# Design review of a minibinder against a TusA family sulfurtransferase

The target was a sulfurtransferase TusA family protein from Bacillota, or possibly one domain of it.

Target sequence: MMIEIDCLGEMCPIPLLKAKEAFKTIQSGETVKIITDHSCVHQNILDHFNRSKISIEDDEVINGVWEIIITKL

Starting binder, 91 residues: SPPSPEARLNMYALRILSIIDRADNGELNGEFSREDAEREVREYAEALARVARENPSLRRTAIEILRLYIRLAEGDPEFARILREVLRRLQ

Modelled complex:
């Protein structure tokens, strides 16, 4: 399962909070994808998730828009 | 120069998150008790609401943050109650 969260235009830390909420609902091996135009979101996730429990991928899909994929390990 | 209202809102929100996470991880103890956590959640939630009252363009963002935290804290009735009280006064 992948939960996709459209966070375009949302200031920090709202994308982080939505990611944490969605992350509670997924199982091991499943993903949360965040679409954001705020560069702070990647570091927010690194700082506020248990890094031993996740894998994170980050792709700037167009200038100033990132897709961040968090996998529950 | 003092941090922007947006930066203050973000900082207060992240402080609340840290406390909720500590409670969820069983990290409340004699050095940082349940009562300490509840007091600080209220303090930071009220600070966040004050930023919103002083800066109307951030009011909707602050309301959304509080609603997200109420959902994130739904397994903790006292945190949820504190957050709902602050949200009610802001709305």
């Amino acid at each position: 399962m992948m939960i996709e969260i459209d966070c375009l235009g949302e200031m920090c830390p709202i994308p982080l909070l939505k990611a944490k909420e969605a992350f509670k609902t997924i199982q091991s091996g499943e993903t949360v994808k965040i679409i954001t135009d705020h560069s702070c979101v990647h570091q927010n996730i690194l700082d506020h998730f248990n890094r031993s429990k996740i894998s994170i991928e980050d792709d700037e899909v167009i200038n100033g828009v990132w897709e961040i994929i968090i996998t529950k390990l | 120069s003092p941090p922007s209202p947006e930066a203050r809102l973000n900082m207060y929100a992240l402080r609340i998150l840290s406390i909720i996470d500590r409670a969820d991880n069983g990290e409340l103890n004699g050095e940082f008790s349940r009562e300490d956590a509840e007091r600080e959640v209220r303090e930071y939630a009220e600070a966040l609401a004050r930023v919103a009252r002083e800066n109307p363009s951030l009011r909707r963002t602050a309301i959304e943050i509080l609603r997200l935290y109420i959902r994130l804290a739904e397994g903790d009735p006292e945190f949820a109650r504190i957050l709902r009280e602050v949200l009610r006064r802001l709305q």

The site on the target ran from a loop (M11, C12, P13) into a helical surface, where hydrophobic I14, L16 and L17 lay among K18, K20, E21, K24 and H48. The binder met it with helices 1 and 3. All structures were computed, as was every verdict on whether a mutation strengthened, weakened or maintained binding; nothing was measured. Each mutant was compared with its parent, the best design at that point.

1. L17K/L72R replaced two binder leucines. L17 in helix 1 had touched target L16, L17, K20 and H48, while L72 in helix 3 had touched target L17, K20 and E21 and made a backbone hydrogen bond to K24. The mutant was expected to be a much weaker binder. It could not be placed reliably on the target, possibly because charged groups suited the surface around target L17 poorly.

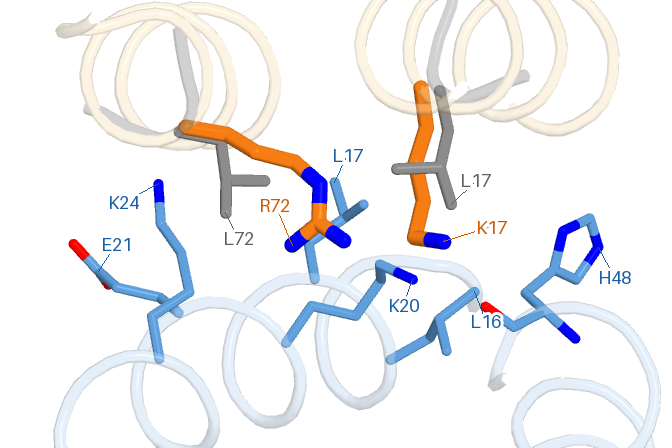
L17K/L72R is laid onto the parent's pose near target L16, L17, K20, E21, K24 and H48, with old side chains gray, new ones orange and target residues blue. Each close-up shows one of several predicted models, with close polar atoms joined by dashes; a bond that most other predictions lack is treated as absent in the text.

2. L58Q/L72W changed helix 3, where L58 had rested on target M11 and L72 on target L17, K20 and E21. The modelled interaction got much weaker. Q58 only grazed M11, W72 lay against L17, K20 and K24, and binder R71 lost its packing on target E21. Either poorer cover of the methionine or the bulk of tryptophan could have been responsible.

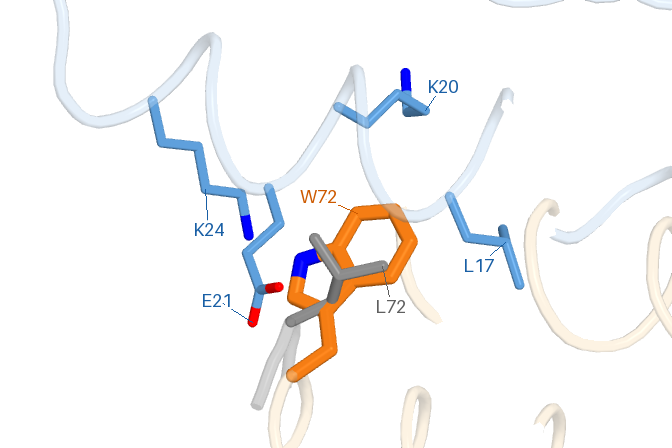
L72W is shown with target L17, K20, E21 and K24.

3. N10E altered a helix 1 asparagine that had sat against target C12 and P13. It was predicted to be beneficial, and the mutant became the parent. Binder E10 kept both contacts and added a hydrogen bond to target N44. An acidic side chain appeared to suit this spot, whether or not that bond was the cause.

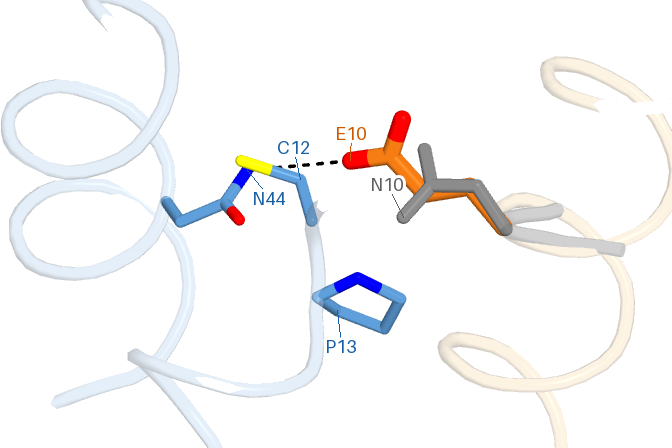
N10E is shown with target C12, P13 and N44.

4. L14K/L72I changed binder L14, which had touched target P13 and H48 from helix 1, and L72, which had touched target L17, K20 and E21. The pair was predicted to be strongly deleterious. K14 lost P13, I72 lost K20, and binder E10 lost its bond to target N44. Leucine's shape and nonpolar character probably mattered at one or both positions.

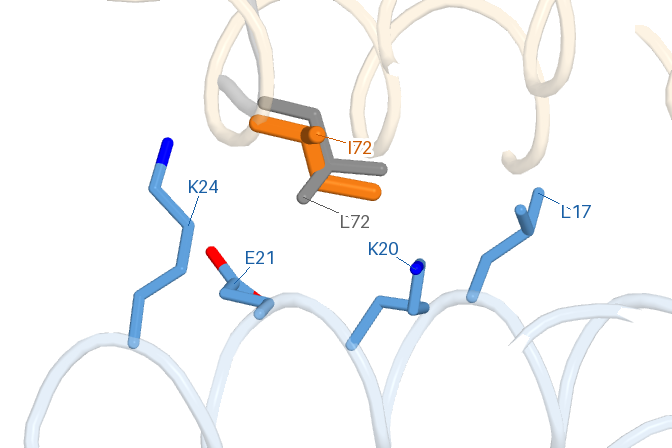
L72I appears beside target L17, K20, E21 and K24.

5. E64Y/L72M paired another replacement of L72, over target L17, K20 and E21, with one earlier in helix 3. Binder E64 had packed against target I14 and formed a salt bridge with K18, though it lay near the target's like-charged E10. A weaker binder was expected. Y64 touched I14 and K18 without the salt bridge, and M72 merely brushed K24. These losses may have outweighed any relief of repulsion.

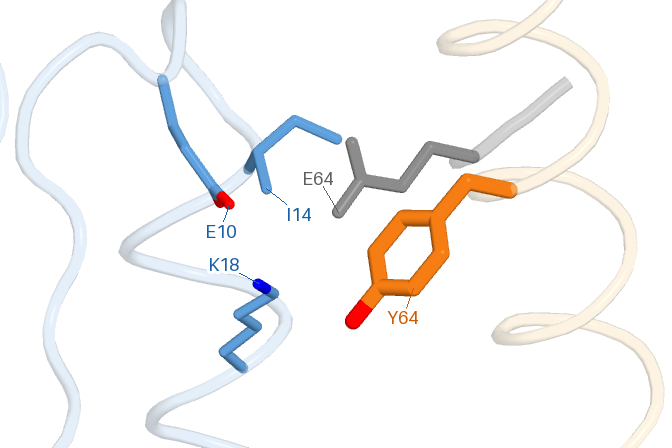
E64Y is shown with target E10, I14 and K18.

6. L68A shortened a helix 3 leucine that had covered target L17 and K18. The modelled interaction became far weaker. A68 still touched L17 but no longer reached K18. As the only mutation, it suggested that hydrophobic bulk was needed in the middle of this helix face.

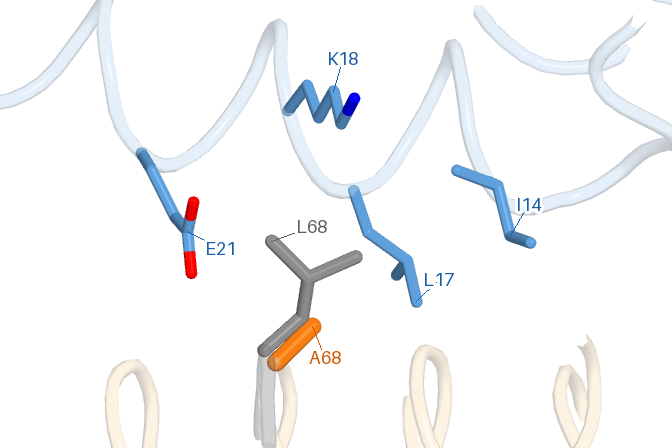
L68A is shown among target I14, L17, K18 and E21.

7. E6D/R71M changed binder E6, which had touched target M11 from helix 1, and R71, which had packed and formed a salt bridge with target E21 from helix 3. The combination was predicted to be highly deleterious. Both new residues kept their packing partners, but methionine could not pair with the charge of E21. The lost bridge was the likelier cause, although E6D was not tested alone.

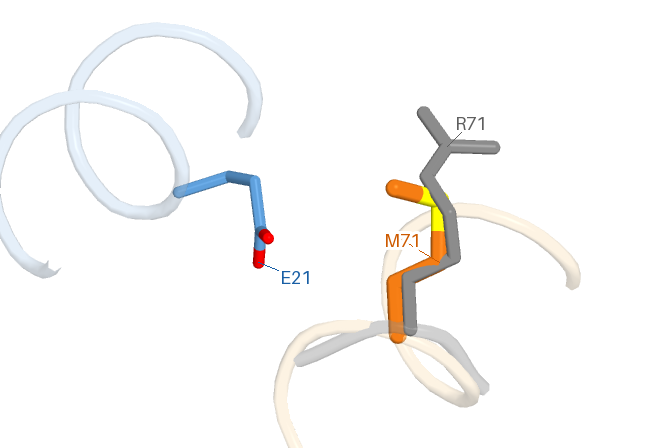
R71M appears beside target E21.

8. A13Q/E64S enlarged the helix 1 alanine facing target P13 and shortened the binder glutamate that had met target I14 and K18. This mutant was expected to bind much more weakly. No dependable model of the complex emerged, so crowding at P13 and loss of the K18 salt bridge remained conjectures.

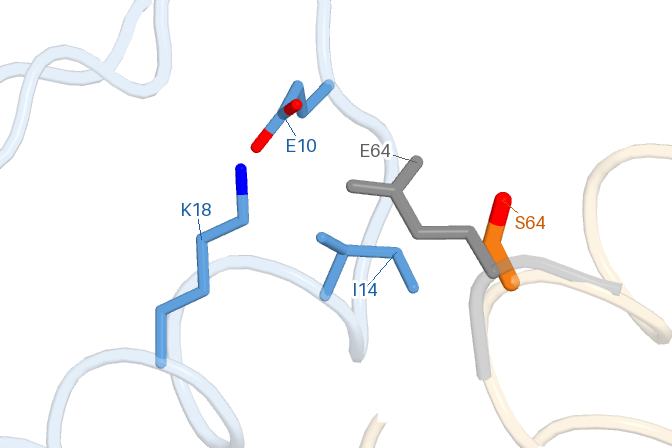
E64S is shown with target E10, I14 and K18.

9. E10D/A13L changed binder E10, which had contacted target C12, P13 and N44, and A13, which had rested on P13. Predicted binding fell sharply. The binder's position was again uncertain. Both mutants with a larger residue at position 13 had now fared badly, hinting at little room beside the proline, though each carried a second mutation.

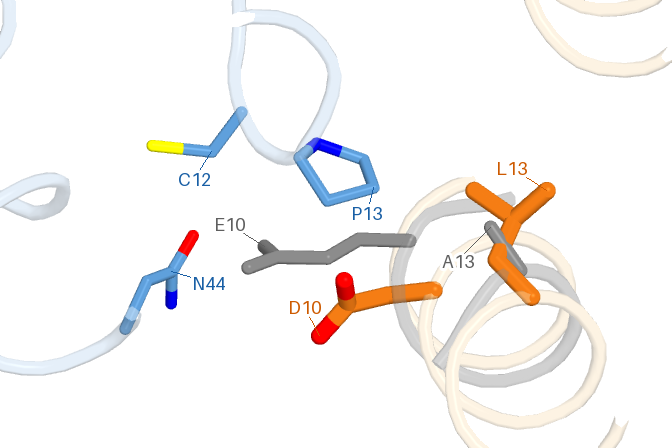
E10D/A13L is shown with target C12, P13 and N44.

10. R50Q/T61S changed binder R50 in helix 2, which had no lasting target contact, and T61 in helix 3, which had touched target M11. The modelled interaction got stronger, and both mutations were carried forward. S61 stayed on M11 and binder L9 joined it there, while Q50 remained off the interface. A closer fit around the methionine was plausible, but neither mutation could be credited alone.

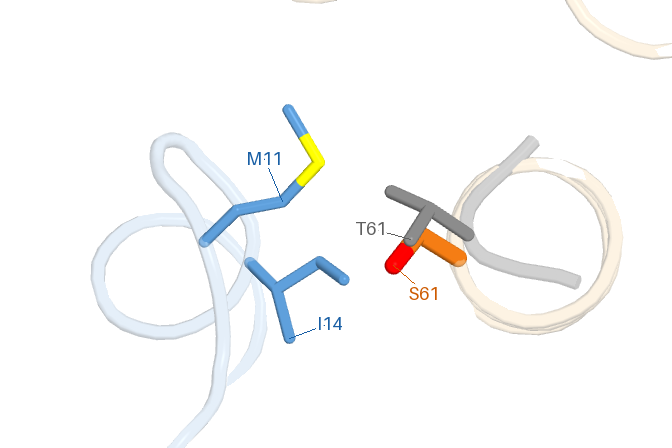
T61S appears beside target M11 and I14.

11. Y69L/A80V replaced a helix 3 tyrosine that had touched target L17 and a helix 4 alanine with no regular target contact. The mutant was expected to be a stronger binder and became the parent. L69 still met L17, and V80 gained no partner, so the contacts did not explain the gain. Better packing within the binder was one possibility.

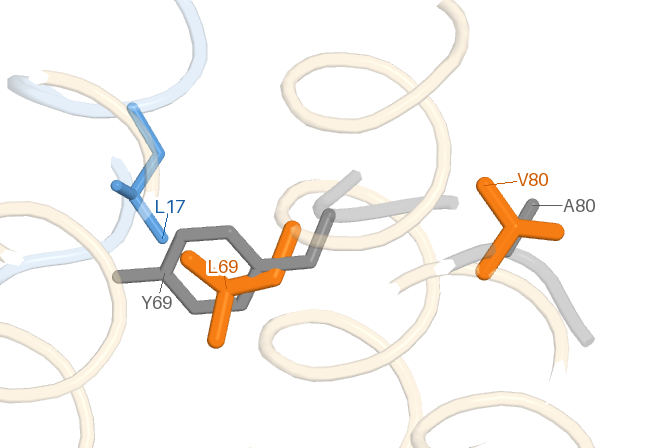
Y69L/A80V is shown with target L17.

12. E10D, now alone, shortened the binder glutamate that had touched target C12 and P13 and hydrogen bonded to N44. It was predicted to be neutral, and the parent was kept. D10 held the loop contacts without the hydrogen bond, suggesting that the bond was dispensable. This also pointed to A13L as the problem in mutant 9, although the parents differed.

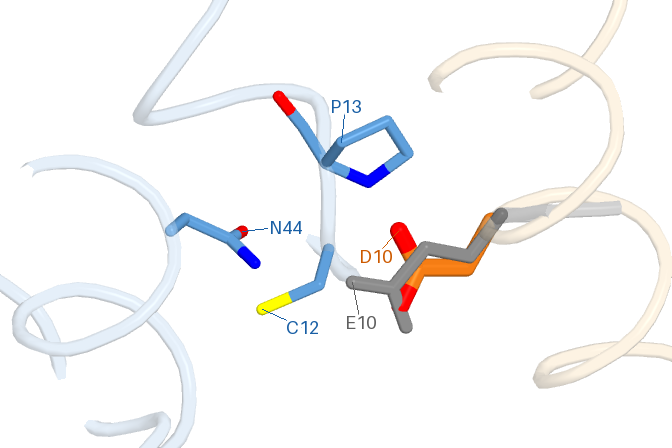
E10D is shown with target C12, P13 and N44.

13. S18A removed the hydroxyl from a helix 1 serine that had only skimmed target H48. The modelled interaction stayed about the same, and the mutation was not adopted. A18 made no persistent contact, so that marginal touch probably contributed little.

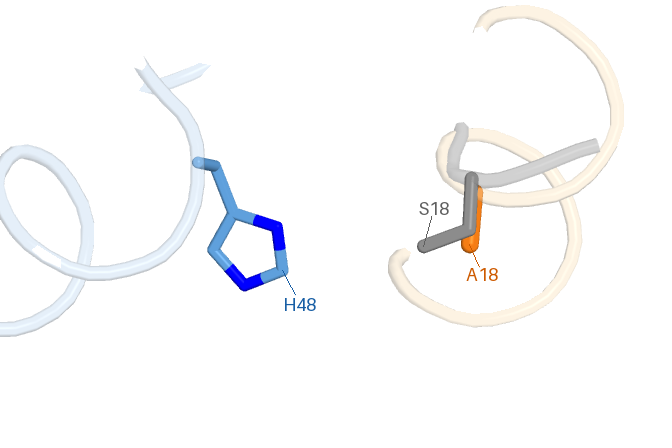
S18A appears near target H48.

14. A7D/S61T put an acid at a helix 1 position lacking stable target contact and restored threonine where binder S61 had touched target M11. Binding was expected to be essentially unchanged, so the parent stood. D7 stayed off the target and T61 touched M11. Binder L58 replaced L9 against M11, and L68 reached target I14. The methionine seemed to accept either arrangement, which left the source of the gain in mutant 10 unsettled.

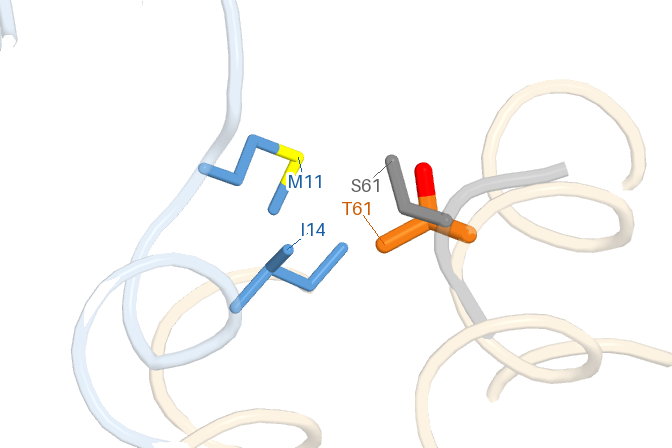
S61T is shown with target M11 and I14.

15. A7E placed a longer acid at binder A7, which had no consistent partner on the target. The mutation was predicted to be neutral and was not retained. E7 found no partner either, as would fit a tolerant position outside the interface.

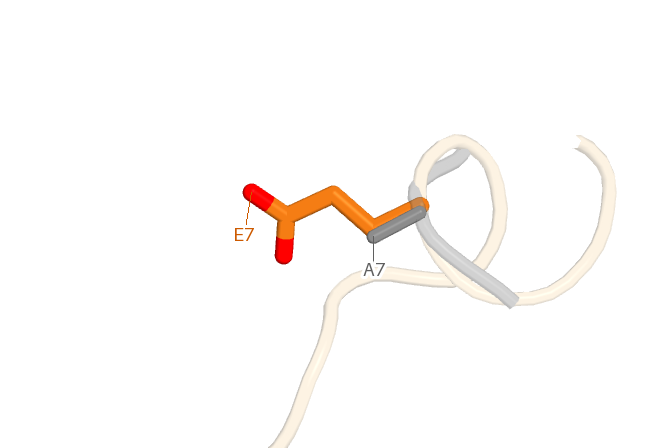
A7E is shown with no target residue near enough to draw.

16. E10V/R71E changed binder E10, which had met target C12, P13 and N44, and reversed the charge of R71, the salt bridge partner of target E21. The modelled interaction got weaker. V10 touched only P13. E71 still packed against E21 and gained a backbone hydrogen bond to target K24, but now set two acids side by side. Repulsion, reduced loop contact or both could explain the decline.

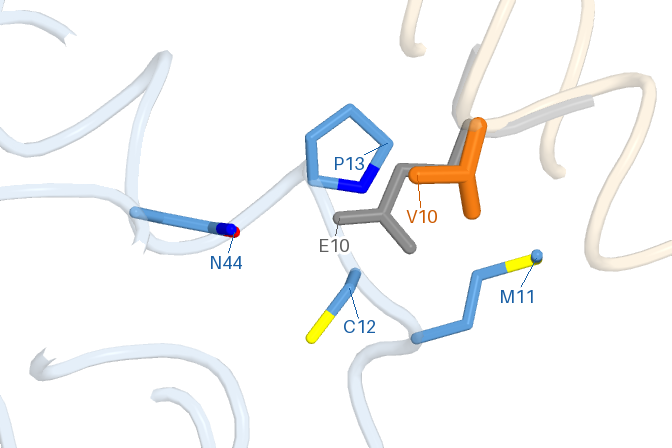
E10V is shown with target M11, C12, P13 and N44.

The best design was mutant 11, which carried N10E/R50Q/T61S/Y69L/A80V. It was expected to be a much stronger binder than the starting design, and its interface was modelled with confidence.

Final sequence: SPPSPEARLEMYALRILSIIDRADNGELNGEFSREDAEREVREYAEALAQVARENPSLRRSAIEILRLLIRLAEGDPEFVRILREVLRRLQ

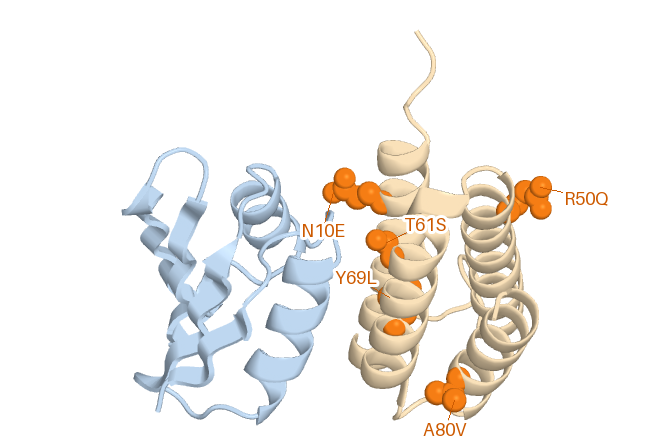
The final complex is shown with the target pale blue, the binder pale orange and the side chains that differ from the start as orange spheres.

The predictions favored a hydrophobic binder face with complementary charges at its rim. Binder L17, I65, L68, L69 and L72 surrounded target L17, while binder L14 covered target P13 and H48. The case for a large nonpolar residue was clearest at position 68; every replacement of L72 also fared badly, but always alongside another mutation. At the rim, binder D21, E64 and R71 paired with target K20, K18 and E21, respectively. Against the target loop, the models favored an acid of either length at binder position 10 and a small residue at 13, and accepted serine or threonine at 61. Binder positions 7 and 18 tolerated the changes tried. The predictions argued against charging the interface leucines, shrinking L68, enlarging A13, or giving up the salt bridges of E64 and R71.